The starting design is a 79-residue minibinder for PqqD, a coenzyme PQQ biosynthesis protein from a Verrucomicrobiota bacterium.

Target: MTSEAIPPEARPRLSRRARVQTDKVTGKPVLLYPEGVLLLNPTGHEIVKLCSGDATFEEIVTSLAGRYNLPAPKIAAEVSEYLERLRARNLLDLLPQPSDGGEDRRTA

Starting binder: SEKEFEKLRSAMIKVLEKVIKFKSGSSLGQYFYLMKLVKKVKKKRKLKNLIVEAELDKNGKIYKIRFRVGGRKYAITKL

Computed backbone of the complex, before any changes:
């Protein structure tokens, strides 16, 4: 079984080889990458928009749970599954928590 | 050309979206509908060598199509 636990402090970031775009013909949001395209339903689009590397997994879950007025554990499971499917396709990175000895972007 | 590929890509996005919305009790029904739509794309764009394959999810529904033309491979996927 593959690991499905995303650490709360991990920071999801969309791969630089992928970009969100509105398809000119269909008018719908898609995630483009060199080998293909993923169709983005509304939930997937909202998740991807939060994957800039600035927010932690916990923060993403909290934001979506509050927005949709749904239990955080349920949102966490759905977001985790979606992010893992992106990771499996090399479309998402999980950035680590900054080390103690490095510059700490989050304290600025 | 890159322009013609982008048009094909958009056409195939539309194909997958239509197949996903197609009400069918079986993957076989979806497959026939997919082939019908692909045939229309081949005719409209004069693509004699367009090859299209489908992949099924856990429920037996098409969630991904792969196409090949002129050696180029590309995928349209719904998660």
């Amino acid at each position: 079984m593959t690991s499905e636990a995303i650490p709360p402090e991990a920071r999801p970031r969309l791969s630089r080889r992928a970009r969100v775009q509105t398809d000119k013909v269909t008018g719908k949001p898609v995630l483009l990458y060199p080998e293909g395209v993923l169709l983005l339903n509304p939930t997937g689009h909202e998740i991807v928009k939060l994957c800039s590397g600035d927010a932690t997994f916990e923060e993403i879950v909290t934001s979506l749970a509050g927005r949709y007025n749904l239990p955080a554990p349920k949102i966490a499971a759905e977001v985790s599954e979606y992010l893992e499917r992106l990771r499996a396709r090399n479309l998402l990175d999980l950035l680590p928590q900054p080390s103690d000895g490095g510059e700490d972007r989050r304290t600025a | 050309s890159e322009k013609e590929f982008e048009k094909l890509r958009s056409a195939m996005i539309k194909v997958l979206e239509k197949v996903i919305k197609f009400k069918s009790g079986s993957s076989l029904g979806q497959y026939f509908y997919l082939m019908k739509l692909v045939k229309k794309v081949k005719k409209k764009r004069k693509l004699k060598n367009l090859i299209v394959e489908a992949e099924l999810d856990k429920n037996g529904k098409i969630y991904k199509i792969r196409f090949r033309v002129g050696g180029r491979k590309y995928a349209i996927t719904k998660l």

The binder's third strand pairs with the target's backbone from Glu35 to Leu39. Its first helix lies alongside, touching the target's Val25, Leu32, Val37 and Leu39. Every structure and outcome here is computed from models, not measured. Changes always refer to the binder.

## Round 1: Helix, strand and tail

Problem: Is Ile13→Lys + Ile76→Tyr + Leu79→Gln a stronger or weaker binder than the starting design?

Solution: Far weaker, by prediction, with no reliable pose. Both isoleucines sat against the target's Val37, and Ile76 also met Leu39. Added charge and bulk may disrupt this greasy patch.

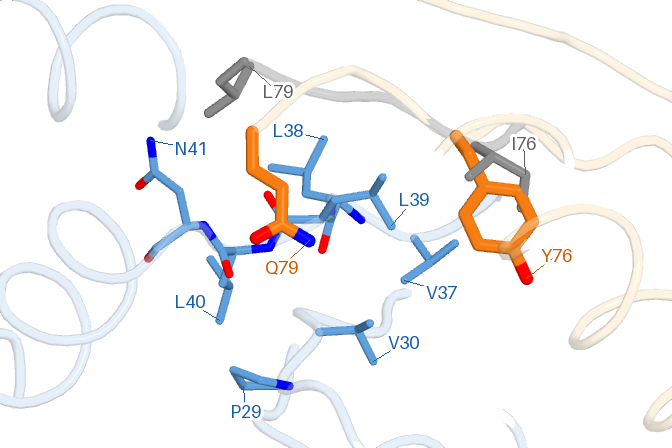
Leu79→Gln and Ile76→Tyr overlaid on the earlier pose near target Val37, Leu38 and Leu39, with old side chains gray, new ones orange and target residues blue. Dashes in these pictures mark polar contacts in a single prediction; some don't hold up in repeat predictions, and the text doesn't count them.

## Round 2: Positions 10, 13 and 76

Problem: Could Ser10→Thr + Ile13→Gly + Ile76→Gln tighten the hold?

Solution: No, the predicted hold is much looser, and the pose uncertain. Ser10 hydrogen-bonded to the target's Asp23, which threonine might still manage. Glycine and glutamine, however, probably strip the hydrophobic cover from target Val37.

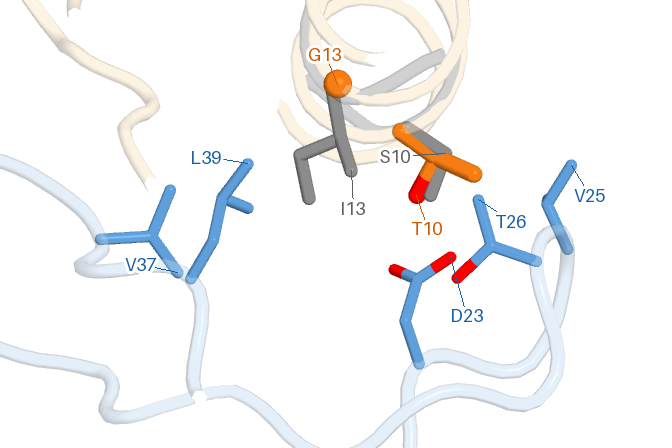
Ile13→Gly and Ser10→Thr overlaid on the earlier pose near target Asp23, Val25 and Val37.

## Round 3: Arginines and an asparagine

Problem: Would you expect Ile13→Arg + Lys21→Arg + Ala75→Asn to loosen the hold?

Solution: Yes, sharply in the model, which finds no dependable placement. Arginine brings charge where Ile13 met the target's Val37, though asparagine could also unsettle the strand pairing.

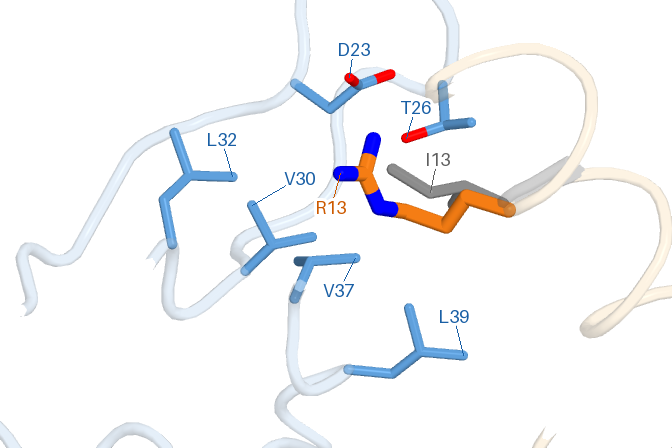
Ile13→Arg overlaid on the earlier pose near target Leu32, Val37 and Leu39.

## Round 4: Positions 9, 17 and 77

Problem: Is binding diminished by Arg9→Trp + Glu17→Tyr + Thr77→Ala?

Solution: Yes, predicted binding falls steeply, leaving no trustworthy pose. Arg9 touched the target's Leu32, Glu17 formed a salt bridge with its Lys28, and Thr77 lay against its Leu38. Any of these replacements could be responsible.

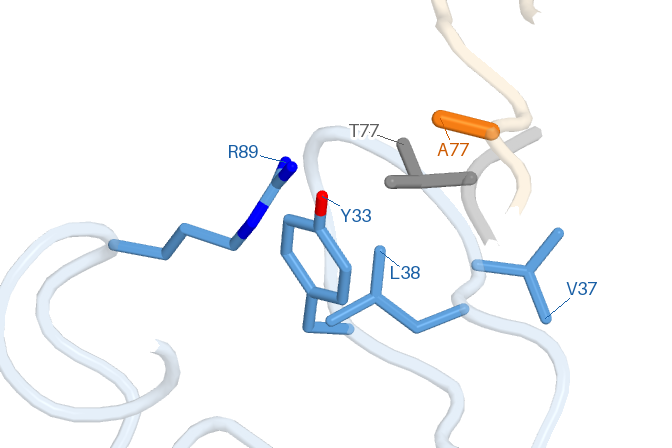
Thr77→Ala beside target Val37 and Leu38.

## Round 5: Around a hydroxyl

Problem: Does Ser10→Asp + Lys73→Gln + Tyr74→Phe raise, lower or preserve binding?

Solution: It roughly preserves predicted binding, and the starting design remains the current lead. Phe74 loses tyrosine's hydrogen bond to target Gly36 but still covers Glu35 through Val37, suggesting that the ring matters more. Asp10 trades its predecessor's hydrogen bond for a like-charge encounter with target Asp23, at no evident net cost.

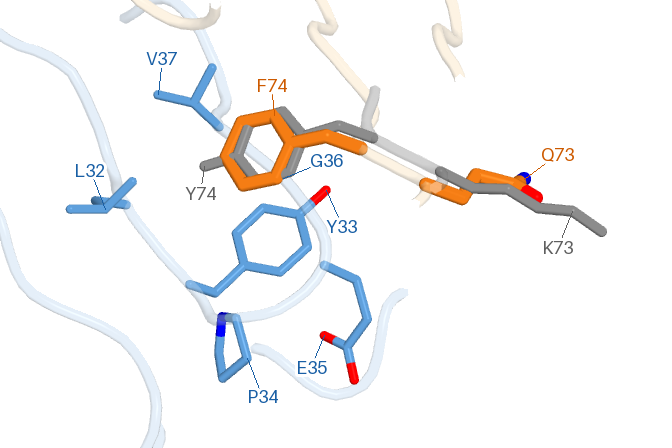
Tyr74→Phe and Lys73→Gln beside target Glu35, Gly36 and Val37.

## Round 6: Moving lysines

Problem: Is Lys21→Arg + Ile51→Lys + Lys73→Leu stronger or weaker than the current lead?

Solution: Stronger, by prediction, and it becomes the current lead. The changed residues explain little: Arg21 still faces the target's positive Lys28, Leu73 only grazes Glu35, and Lys51 makes no lasting contact. Elsewhere, binder Ile13, Lys14 and Leu79 newly reach target Leu39, Thr26 and Leu86, respectively, perhaps reflecting better seating.

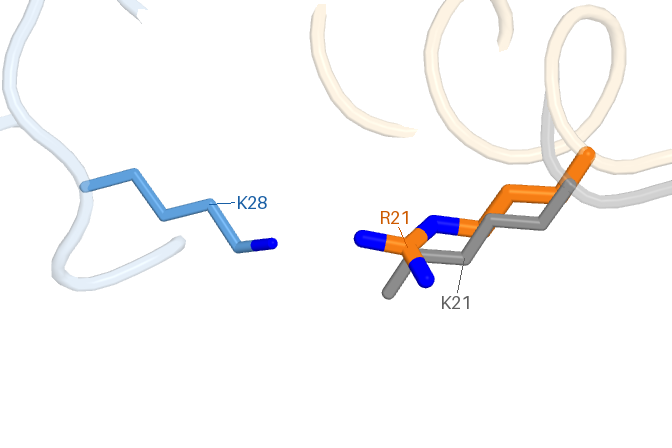
Lys21→Arg beside target Lys28.

## Round 7: Positions 14 and 53

Problem: Could Lys14→Asn + Glu53→Lys give a tighter hold?

Solution: Yes, the modelled hold tightens, and both changes carry forward. Asn14 touches the target's Thr26 as lysine did, while Lys53 stays off the interface. Binder Ile13 shifts from target Leu39 to Val30. These contacts offer no clear cause.

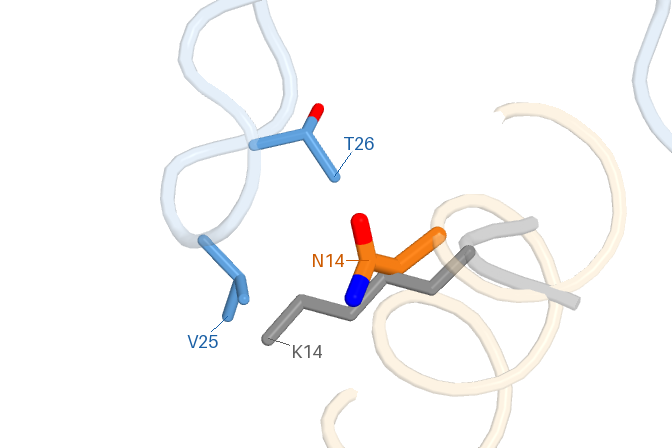
Lys14→Asn beside target Val25 and Thr26.

## Round 8: Positions 32, 73 and 79

Problem: Would you expect Phe32→Lys + Leu73→Pro + Leu79→Gln to loosen the hold?

Solution: No, it tightens in the model, giving a new current lead. Gln79 gives up leucine's contacts with target Arg85, Leu86 and Arg89, keeps Leu38 and Tyr82, and adds a backbone hydrogen bond with Leu39. Binder Glu17 also reaches target Thr26. The extended strand pairing may help, though Lys32, off the interface, and Pro73, at its fringe, could contribute.

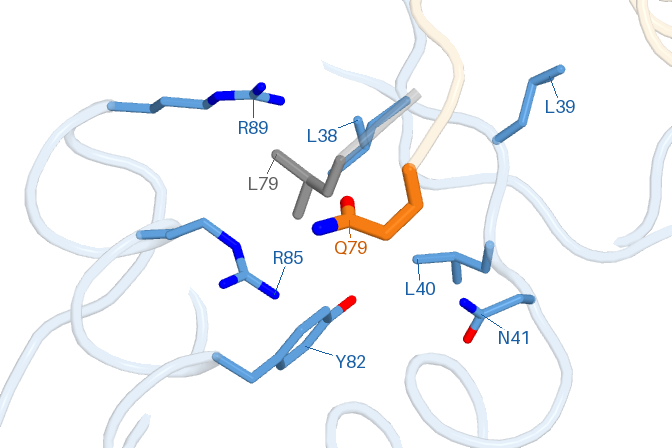
Leu79→Gln beside target Leu38, Leu39 and Tyr82.

## Round 9: Positions 13, 16 and 75

Problem: Is binding diminished by Ile13→Glu + Leu16→Pro + Ala75→Ile?

Solution: Yes, predicted binding drops heavily, and no convincing pose emerges. Glutamate puts an acid where Ile13 met the target's Asp23 and Val37. Proline may distort the helix where Leu16 covered target Leu39.

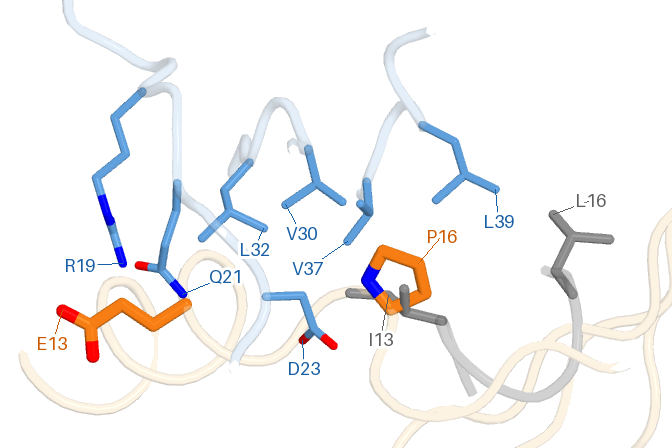
Ile13→Glu and Leu16→Pro overlaid on the earlier pose near target Asp23, Val37 and Leu39.

## Round 10: Strand neighbors

Problem: Does Tyr74→Leu + Ala75→Thr raise, lower or preserve binding?

Solution: It lowers predicted binding. Leu74 touches only the target's Gly36, losing the hydrogen bond there and contact with Glu35 and Val37. Thr75 keeps its backbone pairing, making the missing ring the likelier cause.

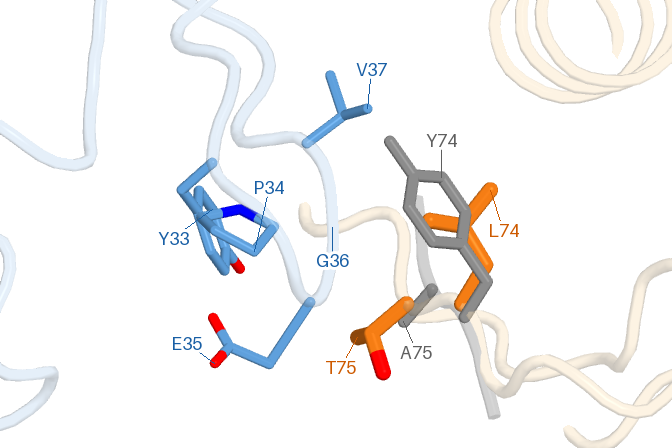
Tyr74→Leu and Ala75→Thr beside target Glu35, Gly36 and Val37.

## Round 11: Branched side chains

Problem: Is Glu17→Val + Leu47→Val + Ala75→Thr stronger or weaker than the current lead?

Solution: Weaker, by prediction. Val17 touches the target's Lys28 instead of Thr26 and Leu39, perhaps lacking the reach. Val47 is off the interface and Thr75 stays paired, but neither can be cleared.

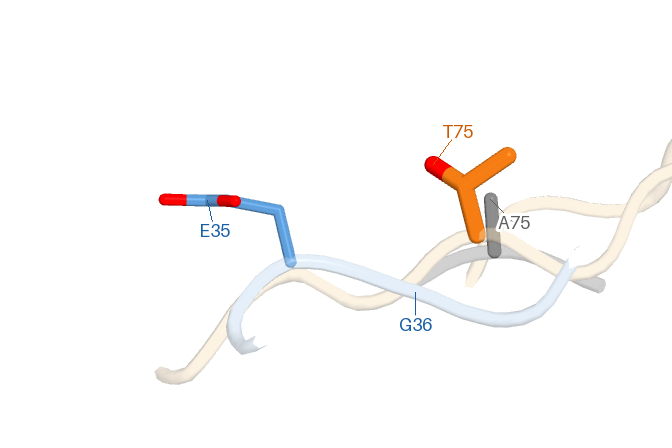
Ala75→Thr beside target Glu35 and Gly36.

## Round 12: A charge reversal

Problem: Could Glu17→Lys + Ala75→Leu tighten the hold?

Solution: No, the computed hold is far looser. Lys17 loses the target's Thr26 and only brushes Leu39 and Lys28, whose positive charge may repel it. Leu75 keeps the backbone pairing and adds contact with target Glu35.

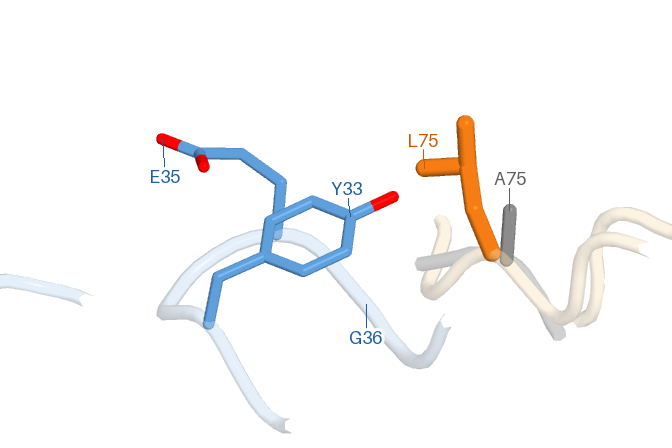
Ala75→Leu beside target Tyr33, Glu35 and Gly36.

## Round 13: Positions 21, 47 and 74

Problem: Would you expect Arg21→Ser + Leu47→Val + Tyr74→Gln to loosen the hold?

Solution: Yes, the model loosens it. Ser21 removes a like charge near target Lys28, which regains its salt bridge with binder Glu17. But Gln74 swaps the ring's broad contact for a hydrogen bond to target Pro34's backbone, apparently a poor trade.

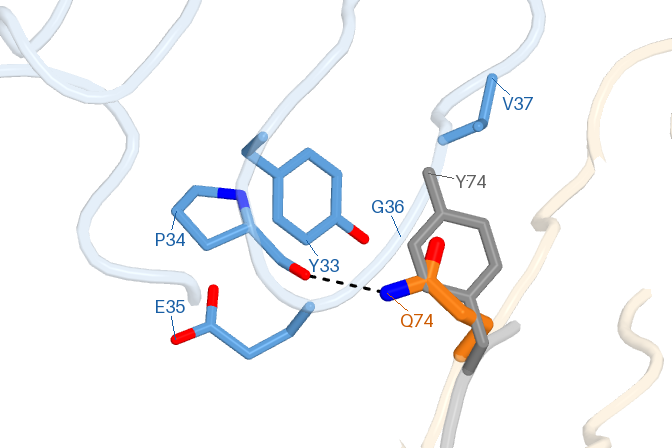
Tyr74→Gln beside target Pro34, Glu35 and Gly36.

## Round 14: Along the helix

Problem: Is binding diminished by Arg9→His + Ile13→Asp + Ile20→Val?

Solution: Yes, greatly by prediction, with the placement unresolved. Aspartate is probably ill-suited to a site between the target's acidic Asp23 and nonpolar Val37. Replacing Arg9 may also cost contact with target Leu32.

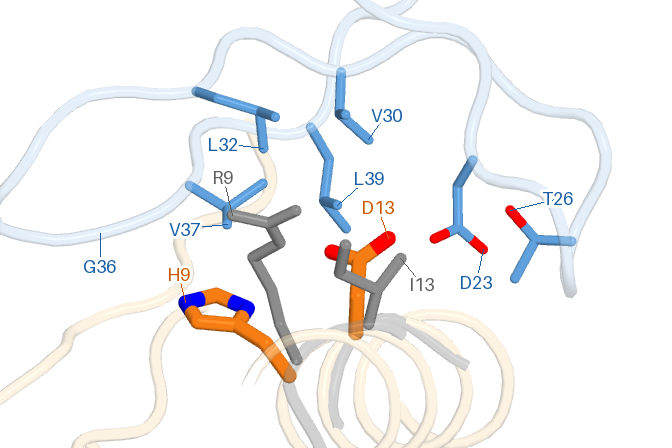
Ile13→Asp and Arg9→His overlaid on the earlier pose near target Asp23, Leu32 and Val37.

## Round 15: Both ends of the strand

Problem: Does Pro73→Lys + Tyr74→Lys + Gln79→Thr raise, lower or preserve binding?

Solution: It lowers predicted binding substantially. Lys74 touches target Gly36 and bonds to Pro34 but loses Glu35 and Val37, while the binder's helix slips off target Thr26. Thr79 hydrogen-bonds with target Leu39 and Arg85, so suspicion falls more on the lysines.

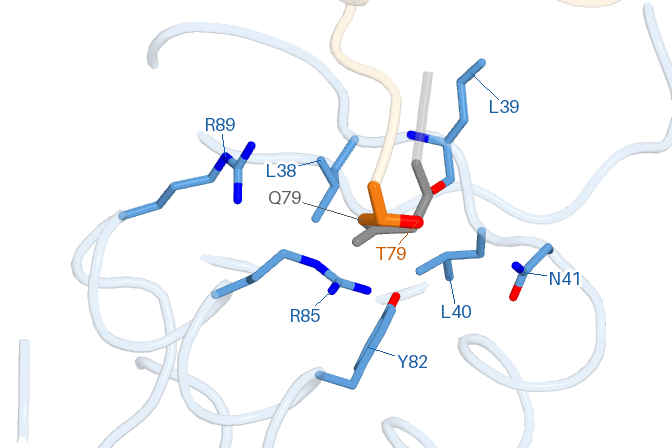
Gln79→Thr beside target Leu39, Tyr82 and Arg85.

## Round 16: Glycine and rings

Problem: Is Arg9→Gly + Ile13→His + Pro73→Tyr stronger or weaker than the current lead?

Solution: Much weaker, by prediction, without a credible pose. Arg9 and Ile13 both touched the target's Val37, and glycine and polar histidine probably cover it poorly.

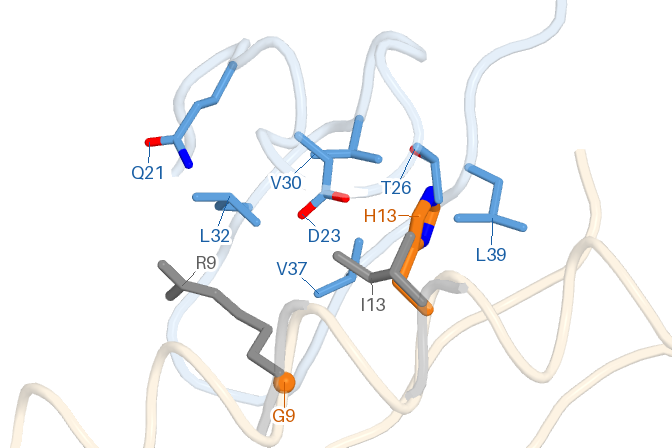
Ile13→His and Arg9→Gly overlaid on the earlier pose near target Leu32 and Val37.

## Round 17: Leucines and a serine

Problem: Could Glu17→Leu + Ala75→Leu + Lys78→Ser tighten the hold?

Solution: No, the predicted hold stays similar, and the current lead stands. Leu17 keeps glutamate's contacts with target Thr26 and Leu39, Leu75 stays paired, and Ser78 merely skims the target. Leu75 also appeared in round 12, pointing to Lys17 as the likely trouble there.

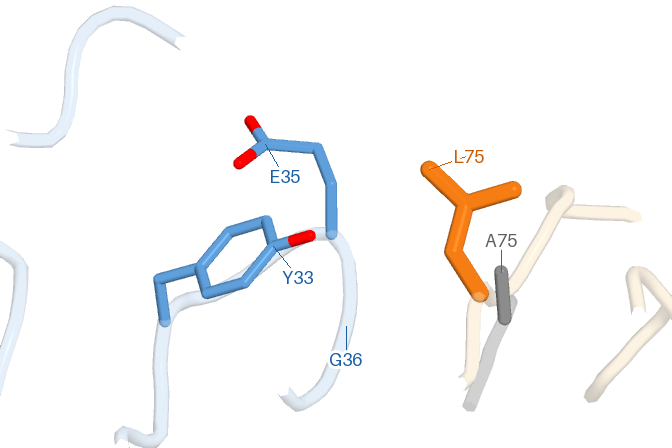
Ala75→Leu beside target Tyr33, Glu35 and Gly36.

## What the target wants

The best design comes from round 8 and carries Lys14→Asn + Lys21→Arg + Phe32→Lys + Ile51→Lys + Glu53→Lys + Lys73→Pro + Leu79→Gln. Its modelled interface is confident, and its predicted binding far exceeds the start's.

Final binder: SEKEFEKLRSAMINVLEKVIRFKSGSSLGQYKYLMKLVKKVKKKRKLKNLKVKAELDKNGKIYKIRFRVGGRPYAITKQ

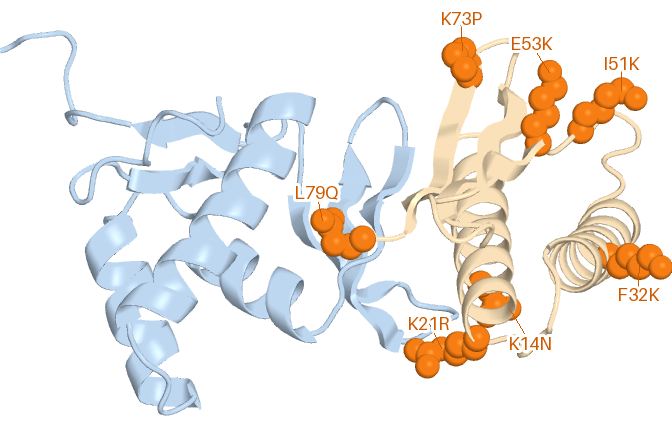
The final complex, with the target pale blue, the binder pale orange and side chains that differ from the start as orange spheres.

The predictions favor backbone pairing from binder Ala75, Thr77 and Gln79 to the target's Glu35, Val37 and Leu39, with hydrophobic Ile13, Leu16 and Ile76 covering Val37 and Leu39. Every variant replacing Ile13, whether with glycine, histidine or a charged residue, lost its reliable pose, although that position never changed alone.

Binder position 74 appears to want an aromatic ring, either tyrosine or phenylalanine, over target Glu35 through Val37. Position 17 accommodates glutamate or leucine reaching target Thr26 and Leu39. The predictions argue against leucine, glutamine or lysine at 74, and against valine or especially lysine at 17.